An arginine midway along an exposed helix marks the centre of this site on RusA, a crossover junction endodeoxyribonuclease from Alcaligenaceae. The helix mixes charged and nonpolar side chains, and a neighbouring loop extends the surface.

Target sequence: MTVIELPFPPSVNSYWRSPNSGKLAGRTLISEKGRVYRADVLEVAARYRVPMIRGRVAVTIDAFMPDRRRRDLDNMLKALLDGLVHARVIEDDSLIDKLSIERCGMAPKGFVRVFINPIRNQEAS

Starting design, a 64-residue helical minibinder: QFKPRNKKEMRLMFLVMDIQEVTKDAPSKEDAIELAKEVAGLGEKDGVDLDELGKVAKRMAEEQ

Backbone model:
Amino acid sequence: MTVIELPFPPSVNSYWRSPNSGKLAGRTLISEKGRVYRADVLEVAARYRVPMIRGRVAVTIDAFMPDRRRRDLDNMLKALLDGLVHARVIEDDSLIDKLSIERCGMAPKGFVRVFINPIRNQEAS
Amino acid sequence: QFKPRNKKEMRLMFLVMDIQEVTKDAPSKEDAIELAKEVAGLGEKDGVDLDELGKVAKRMAEEQ
């Protein structure tokens, strides 16, 4: 089991850019704010020597909100999971078989606590 | 193997990776160059230093 505390993720709307003209039209690209968050996650993972958990995983997220503004919990997930993949904490978000997120209170500037557990294929023993 | 020294290099590394992803399936070298310029241009509008981006891209290519 891996437990990691991370900065509060940016919203999905500020994490991605979706150009509507030019050669990039129809593409989804990470914003500079998104690259900053990727770097924040990588820095935490490196500081605490968080190993990559290979294979299928269960991810549980306790969210500590930065203020009383209304926020949809699912708007936090894309940035957070993208950050975990790019920090090489998990292999890919398509390997998450169980995902849960819960509002667990408030803290100045907010943060998230992430629990990551391997999911083993069941085999006859 | 490229190891960023600080958060600035981490952000630049991630922009290089985005450029690589956008360009990997380009139908021609000319299209890849144009796509790379457009992605770098969006970064520049957000304050990314293109000279530093180029230095990081070169180191990433050399260190694989």

All structures and effects on binding described here came from computational prediction, and none was measured.

At the start, the binder's first helix lay against the target helix, with binder Phe14, Leu15 and Asp18 gathered around that arginine, Arg35. The binder's second helix met the target loop at Arg17, Lys23 and Leu24. Each variant was made from, and compared with, the working design, meaning the best one up to that point.

Changing binder Arg11 to Val and Leu15 to Arg was expected to hurt badly. Arg11 had formed a salt bridge with target Glu32 and rested on Val36, while Leu15 lay against target Arg35. The variant could not be placed reliably on the target. An arginine at 15 might repel Arg35, but this pair alone could not separate the two edits.

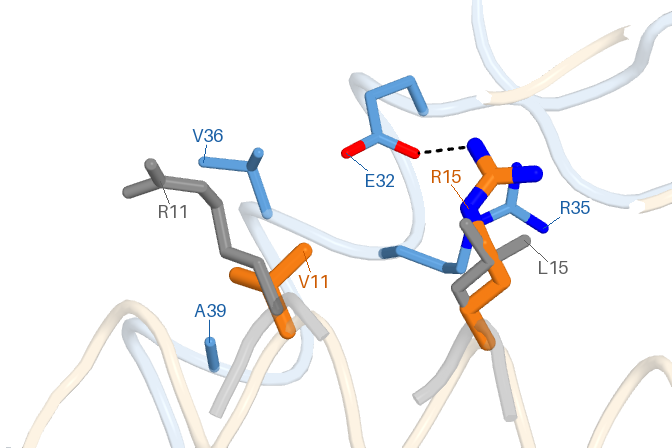
Binder Arg11 to Val and Leu15 to Arg, with old side chains in gray, new ones in orange, and target Glu32, Arg35, Val36 and Ala39 in blue. In every panel, a dashed line is a polar contact in that particular model; the text counts only contacts that most of the models share.

With Phe14 to Tyr and Leu42 to Glu, the binder was predicted to bind far more weakly. Phe14 had sat among target Arg35, Arg38, Leu42 and His86, and the binder's own Leu42 had leaned on target Arg17 and Leu24. No dependable complex emerged. Both edits put polar groups into nonpolar contacts, so either could have been responsible.

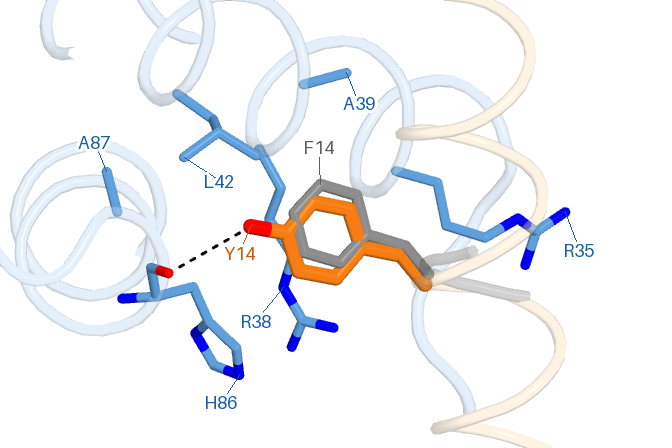
Binder Phe14 to Tyr among target Arg35, Arg38, Leu42 and His86.

Leu35 to Asn together with Glu38 to Phe, in the binder's second helix, was expected to hurt severely. Leu35 had touched target Lys23, and Glu38 had hydrogen-bonded to the backbone of target Lys23 and Leu24. The new arrangement was uncertain, but phenylalanine cannot make those bonds, and asparagine offers less nonpolar surface than leucine.

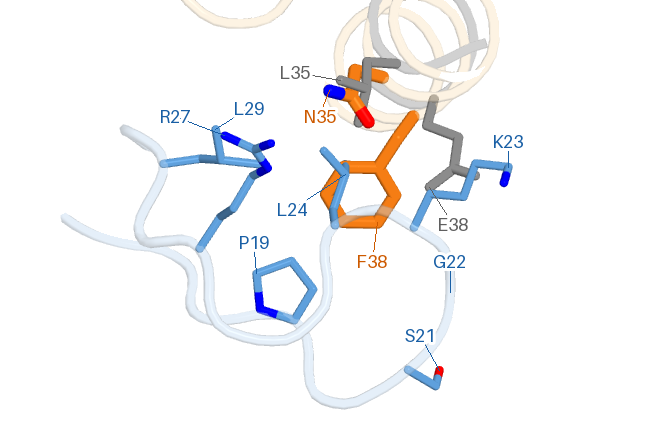
Binder Leu35 to Asn and Glu38 to Phe, laid onto the earlier pose, near target Lys23, Leu24 and Arg27.

Binder Arg11 to Lys and Leu35 to Tyr left predicted binding about the same, and neither was kept. Lys11 still touched target Val36 but lost the salt bridge to Glu32, while Tyr35 reached target Leu24 as well as Lys23. Binder Lys7 also lost its bridge to target Glu43. Either both edits were tolerated or their effects cancelled.

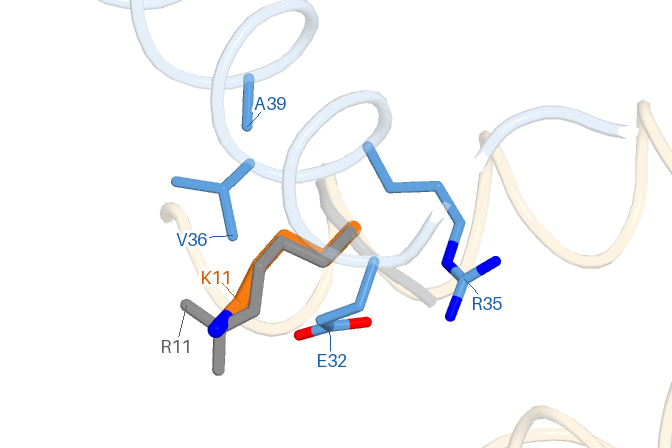
Binder Arg11 to Lys beside target Glu32, Arg35 and Val36.

On its own, binder Glu38 to Arg gave a variant predicted to bind much more weakly. It had no trustworthy position on the target. Glutamate can accept hydrogen bonds from backbone amides, whereas arginine is a donor and would bring positive charge close to target Lys23. The acid probably anchored the second helix to the target loop.

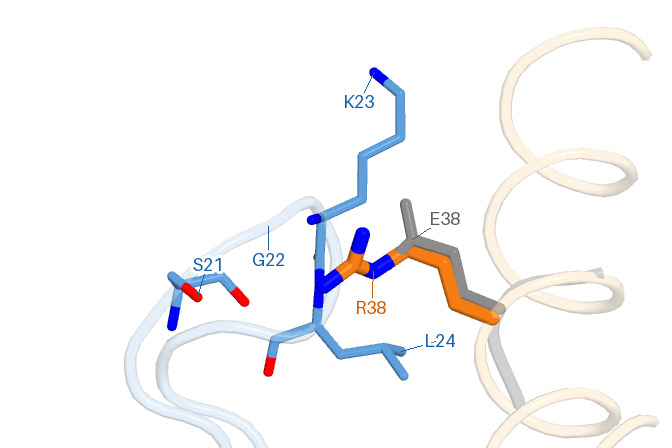
Binder Glu38 to Arg, superimposed on the earlier pose, with target Ser21, Gly22, Lys23 and Leu24.

Trimming binder Arg11 to Ala was expected to hurt. Alanine still reached target Val36, but the bridge to Glu32 was gone, and binder Val22 lost contact with target Arg27. A lone methyl group apparently gave too little in exchange for the arginine.

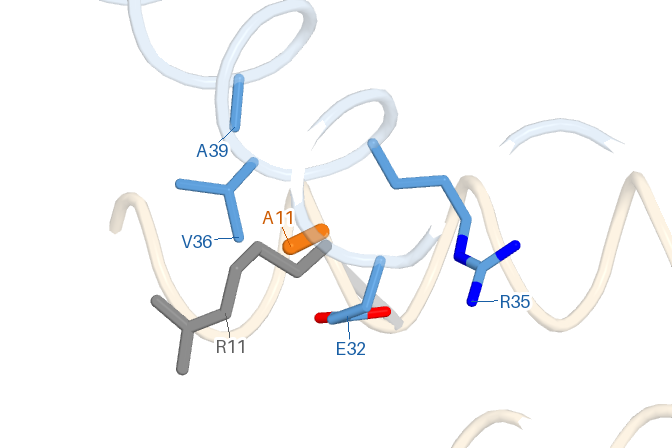
Binder Arg11 to Ala facing target Glu32, Val36 and Ala39.

A variant carrying binder Leu15 to Lys and Val22 to Gly was predicted to bind far more weakly. The old side chains had rested on target Arg35 and Arg27, respectively, and the new contacts could not be established. Lysine might repel Arg35, while glycine removes a side chain and tends to loosen a helix.

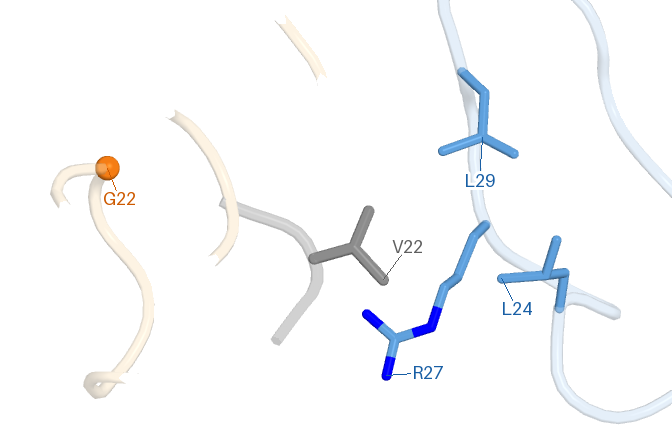
Binder Val22 to Gly, overlaid on the earlier pose, near target Leu24, Arg27 and Leu29.

Binder Arg11 to Val, this time alone, was expected to help, and it entered the working design. Valine kept the contact with target Val36 while giving up the Glu32 salt bridge, and the bridge from binder Lys7 to target Glu43 also went. Given the lysine and alanine results, this spot seemed to suit a compact nonpolar group larger than a methyl. The result also pointed to Leu15 to Arg as the damaging edit in the first variant.

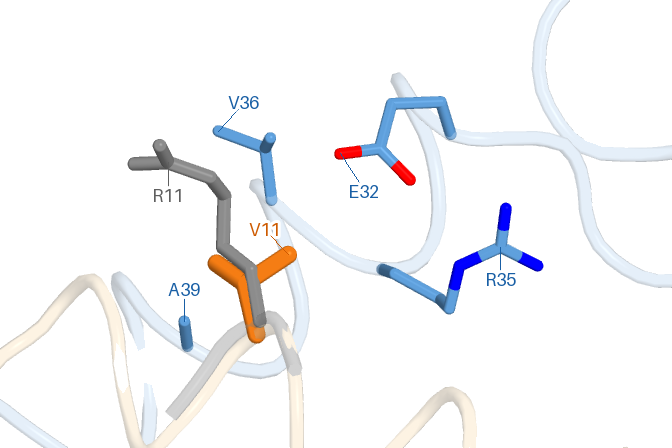
Binder Arg11 to Val against target Glu32, Arg35, Val36 and Ala39.

After Val39 to Tyr and Leu42 to Arg, the binder was predicted to bind more weakly. Tyr39 extended the valine's contact with target Leu24 to Pro19 and Leu29, and position 42 left target Arg17 to hydrogen-bond with Ser21. Binder Asp18 lost its bridge to target Arg35 and met Leu29 and Ile30. The larger side chains seem to have shifted the binder, and the added contacts did not compensate.

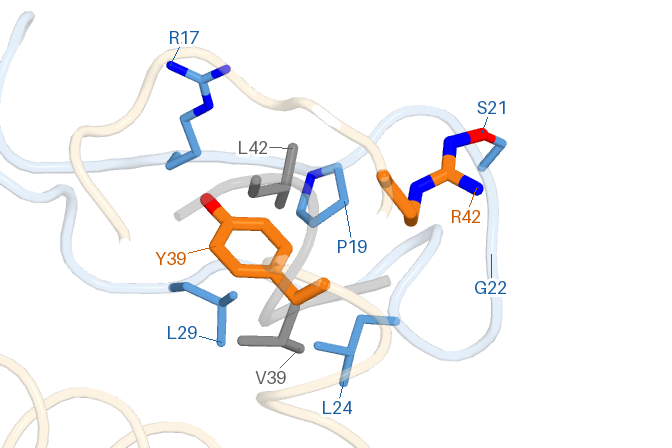
Binder Val39 to Tyr and Leu42 to Arg, with the old binder laid onto the new pose, near target Arg17, Pro19, Ser21 and Leu24.

Pairing binder Leu15 to Tyr with Val39 to Ser was expected to hurt greatly. Tyr15 stayed on target Arg35, but Ser39 only grazed target Leu24, which valine had covered. Lost nonpolar contact at 39 was one plausible cause, and a poor fit for the ring at 15 was another.

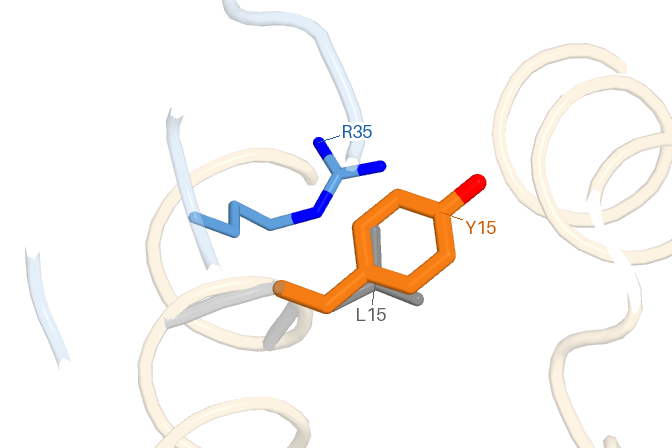
Binder Leu15 to Tyr next to target Arg35.

The variant with binder Leu35 to Pro and Val39 to Ile was predicted to bind more weakly. Ile39 preserved the contact with target Leu24, whereas Pro35 kept little of the leucine's hold on target Lys23. Proline also disrupts helical hydrogen bonding, making it the likelier cause, although it was not tested alone.

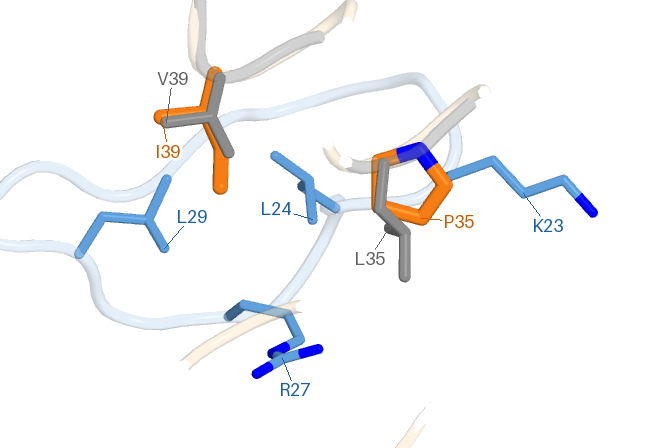
Binder Leu35 to Pro and Val39 to Ile beside target Lys23, Leu24, Arg27 and Leu29.

Together, binder Gly43 to Ala and Glu44 to Lys were expected to help, and both were carried forward. Position 43 only brushed target Arg35 before and after, and position 44 had no lasting target contact. Elsewhere, binder Glu34 gained a salt bridge to target Lys23. The edited residues' own contacts did not explain the gain, though alanine may have steadied the second helix.

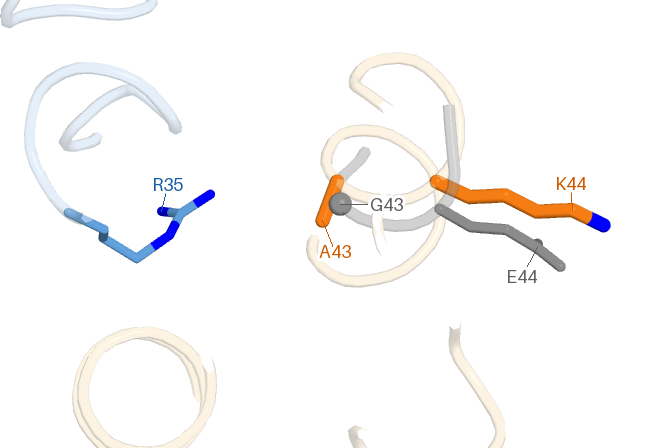
Binder Gly43 to Ala and Glu44 to Lys, with target Arg35.

With Gln1 to Asn and Asp18 to Gln, the binder was predicted to bind more tightly, and this became the working design. Position 1 made no steady target contact in either form. Asp18 had formed salt bridges with target Arg35 and Arg38; Gln18 instead lay against target Leu29 and Ile30 and hydrogen-bonded to the Ile30 backbone. Binder Glu34 lost its recent bridge. The longer, neutral amide probably suited the target loop better, although no variant isolated it.

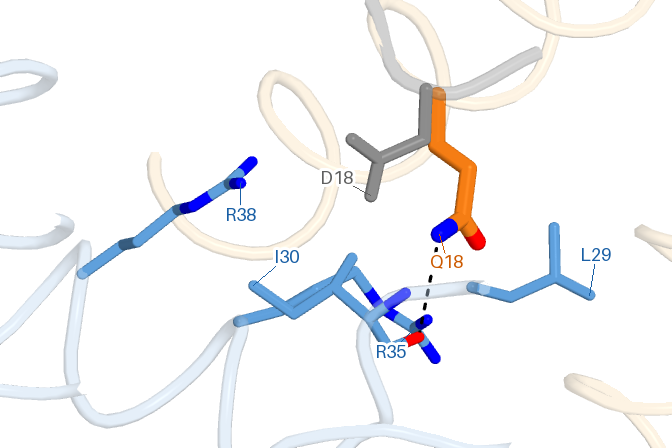
Binder Asp18 to Gln among target Leu29, Ile30, Arg35 and Arg38.

Changing binder Gln20 to Leu and Val22 to Ala was expected to hurt. Neither residue at 20 engaged the target consistently. At 22, the valine's packing against target Arg27 gave way to a hydrogen bond from the binder backbone to that arginine, possibly a poor trade.

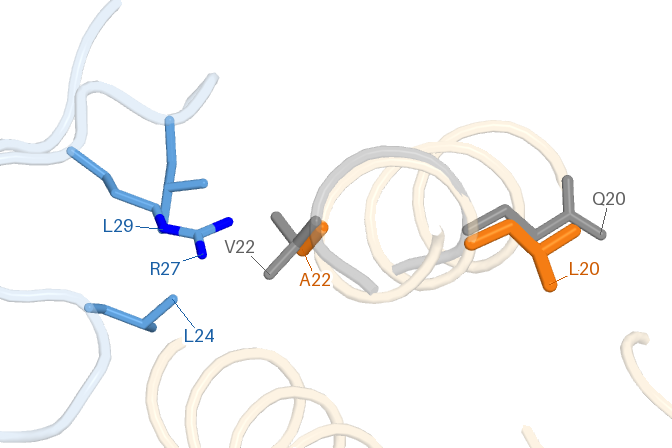
Binder Gln20 to Leu and Val22 to Ala, with target Leu24, Arg27 and Leu29.

Gly54 to Ile, in the binder's third helix, made no appreciable difference to predicted binding and was not adopted. The position lay away from the interface, so the added bulk had no target surface to meet.

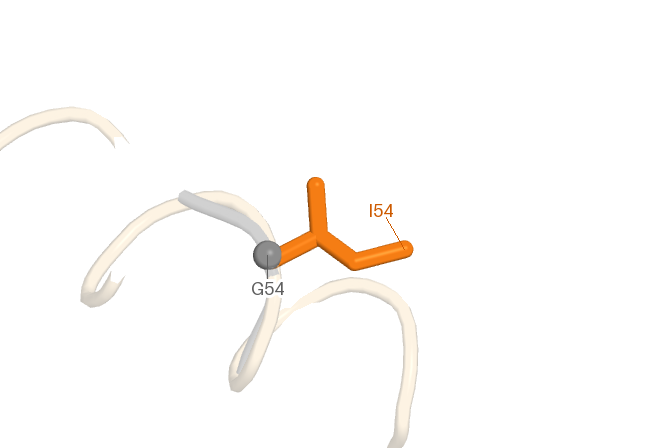
Binder Gly54 to Ile, with no target residue close enough to draw.

Tested alone, binder Gln20 to Leu was expected neither to help nor to hurt, and the working design kept glutamine. Leucine again found no steady partner on the target. This implicated Val22 to Ala in the earlier loss and supported the value of a side chain lying against target Arg27.

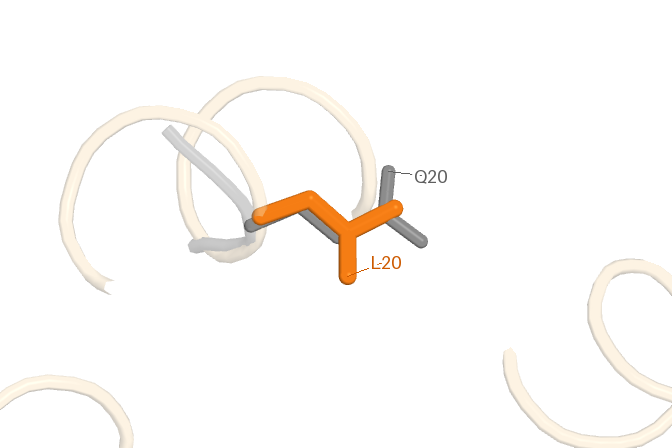
Binder Gln20 to Leu, with no target residue in drawing range.

Predicted binding was also essentially unchanged by binder Met17 to Leu, which was left out. Methionine had only skimmed target His86, and leucine made no regular contact. That marginal touch seemed to contribute little.

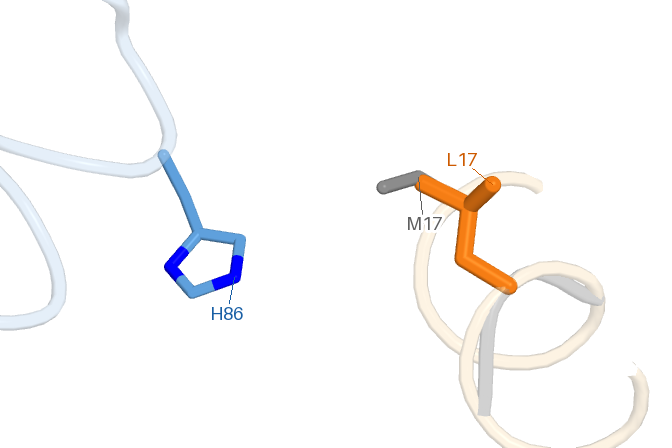
Binder Met17 to Leu near target His86.

Binder Glu34 to Tyr with Leu35 to Met yielded a variant predicted to bind more weakly. Both positions still touched target Lys23, and Met35 also reached target Leu24, but binder Val39 lost its contact with Leu24. Removing an acid beside the lysine or displacing the valine could each account for the decline.

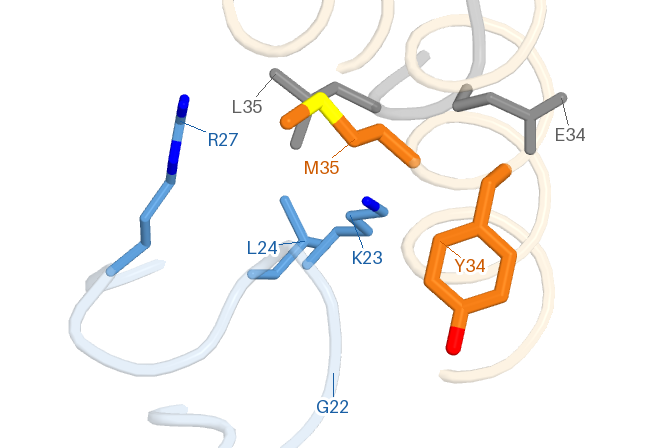
Binder Glu34 to Tyr and Leu35 to Met alongside target Gly22, Lys23, Leu24 and Arg27.

Enlarging binder Phe14 to Trp was expected to hurt a great deal. Tryptophan retained contacts with target Arg38, Ala39, Leu42 and His86 but lost Arg35, and binder Met10 came away from target Glu43. New contacts from binder Asp46 and Val48 to target Glu32 did not offset this. The pocket appeared closely matched to phenylalanine, consistent with the earlier variant containing Tyr14.

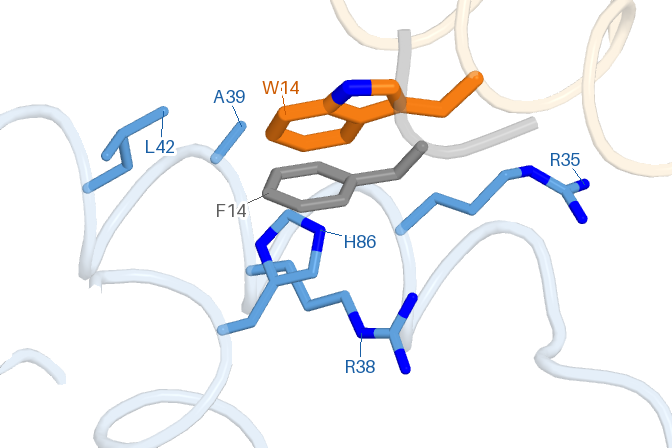
Binder Phe14 to Trp among target Arg35, Arg38, Ala39, Leu42 and His86.

The best design overall combined Gln1 to Asn, Arg11 to Val, Asp18 to Gln, Gly43 to Ala and Glu44 to Lys. It was predicted to bind far more tightly than the starting design, and its interface was modelled with confidence.

Final sequence: NFKPRNKKEMVLMFLVMQIQEVTKDAPSKEDAIELAKEVAGLAKKDGVDLDELGKVAKRMAEEQ

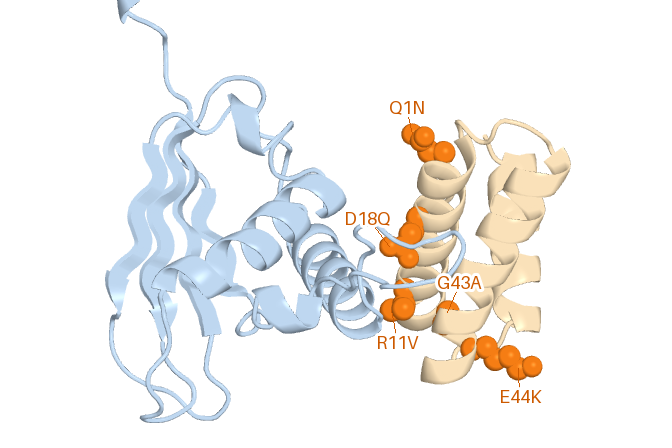
The whole final complex, with the target in pale blue, the binder in pale orange and side chains that differ from the start as orange spheres.

Against the target helix, the predictions favored closely fitted nonpolar side chains, despite the many charges there. These were binder Phe14 in the pocket running from target Arg35 to His86, Val11 on target Arg35 and Val36, and Leu15 on Arg35. Binder Met10, on target Ala39, Leu42 and Glu43, and binder Lys7, bridged to target Asp40, completed this face but were never varied.

Along the target loop, they favored polar groups able to bond to the backbone: binder Glu38 at target Lys23 and Leu24, and probably binder Gln18 at target Ile30. Around these, the best design kept aliphatic Val22, Leu35, Val39 and Leu42 against target Arg27, Lys23, Leu24 and Arg17, respectively. It also kept binder Glu34 beside Lys23 and the untested Asp46 bridged to Arg17, and it benefited from the Ala43 and Lys44 pair in its second helix. The predictions argued most clearly against a larger ring at binder position 14, positive charge at 15 or 38, and shrinking 11 or 22 to alanine. From paired edits only, they also disfavored proline or asparagine at 35, serine or tyrosine at 39, and a charged residue at 42.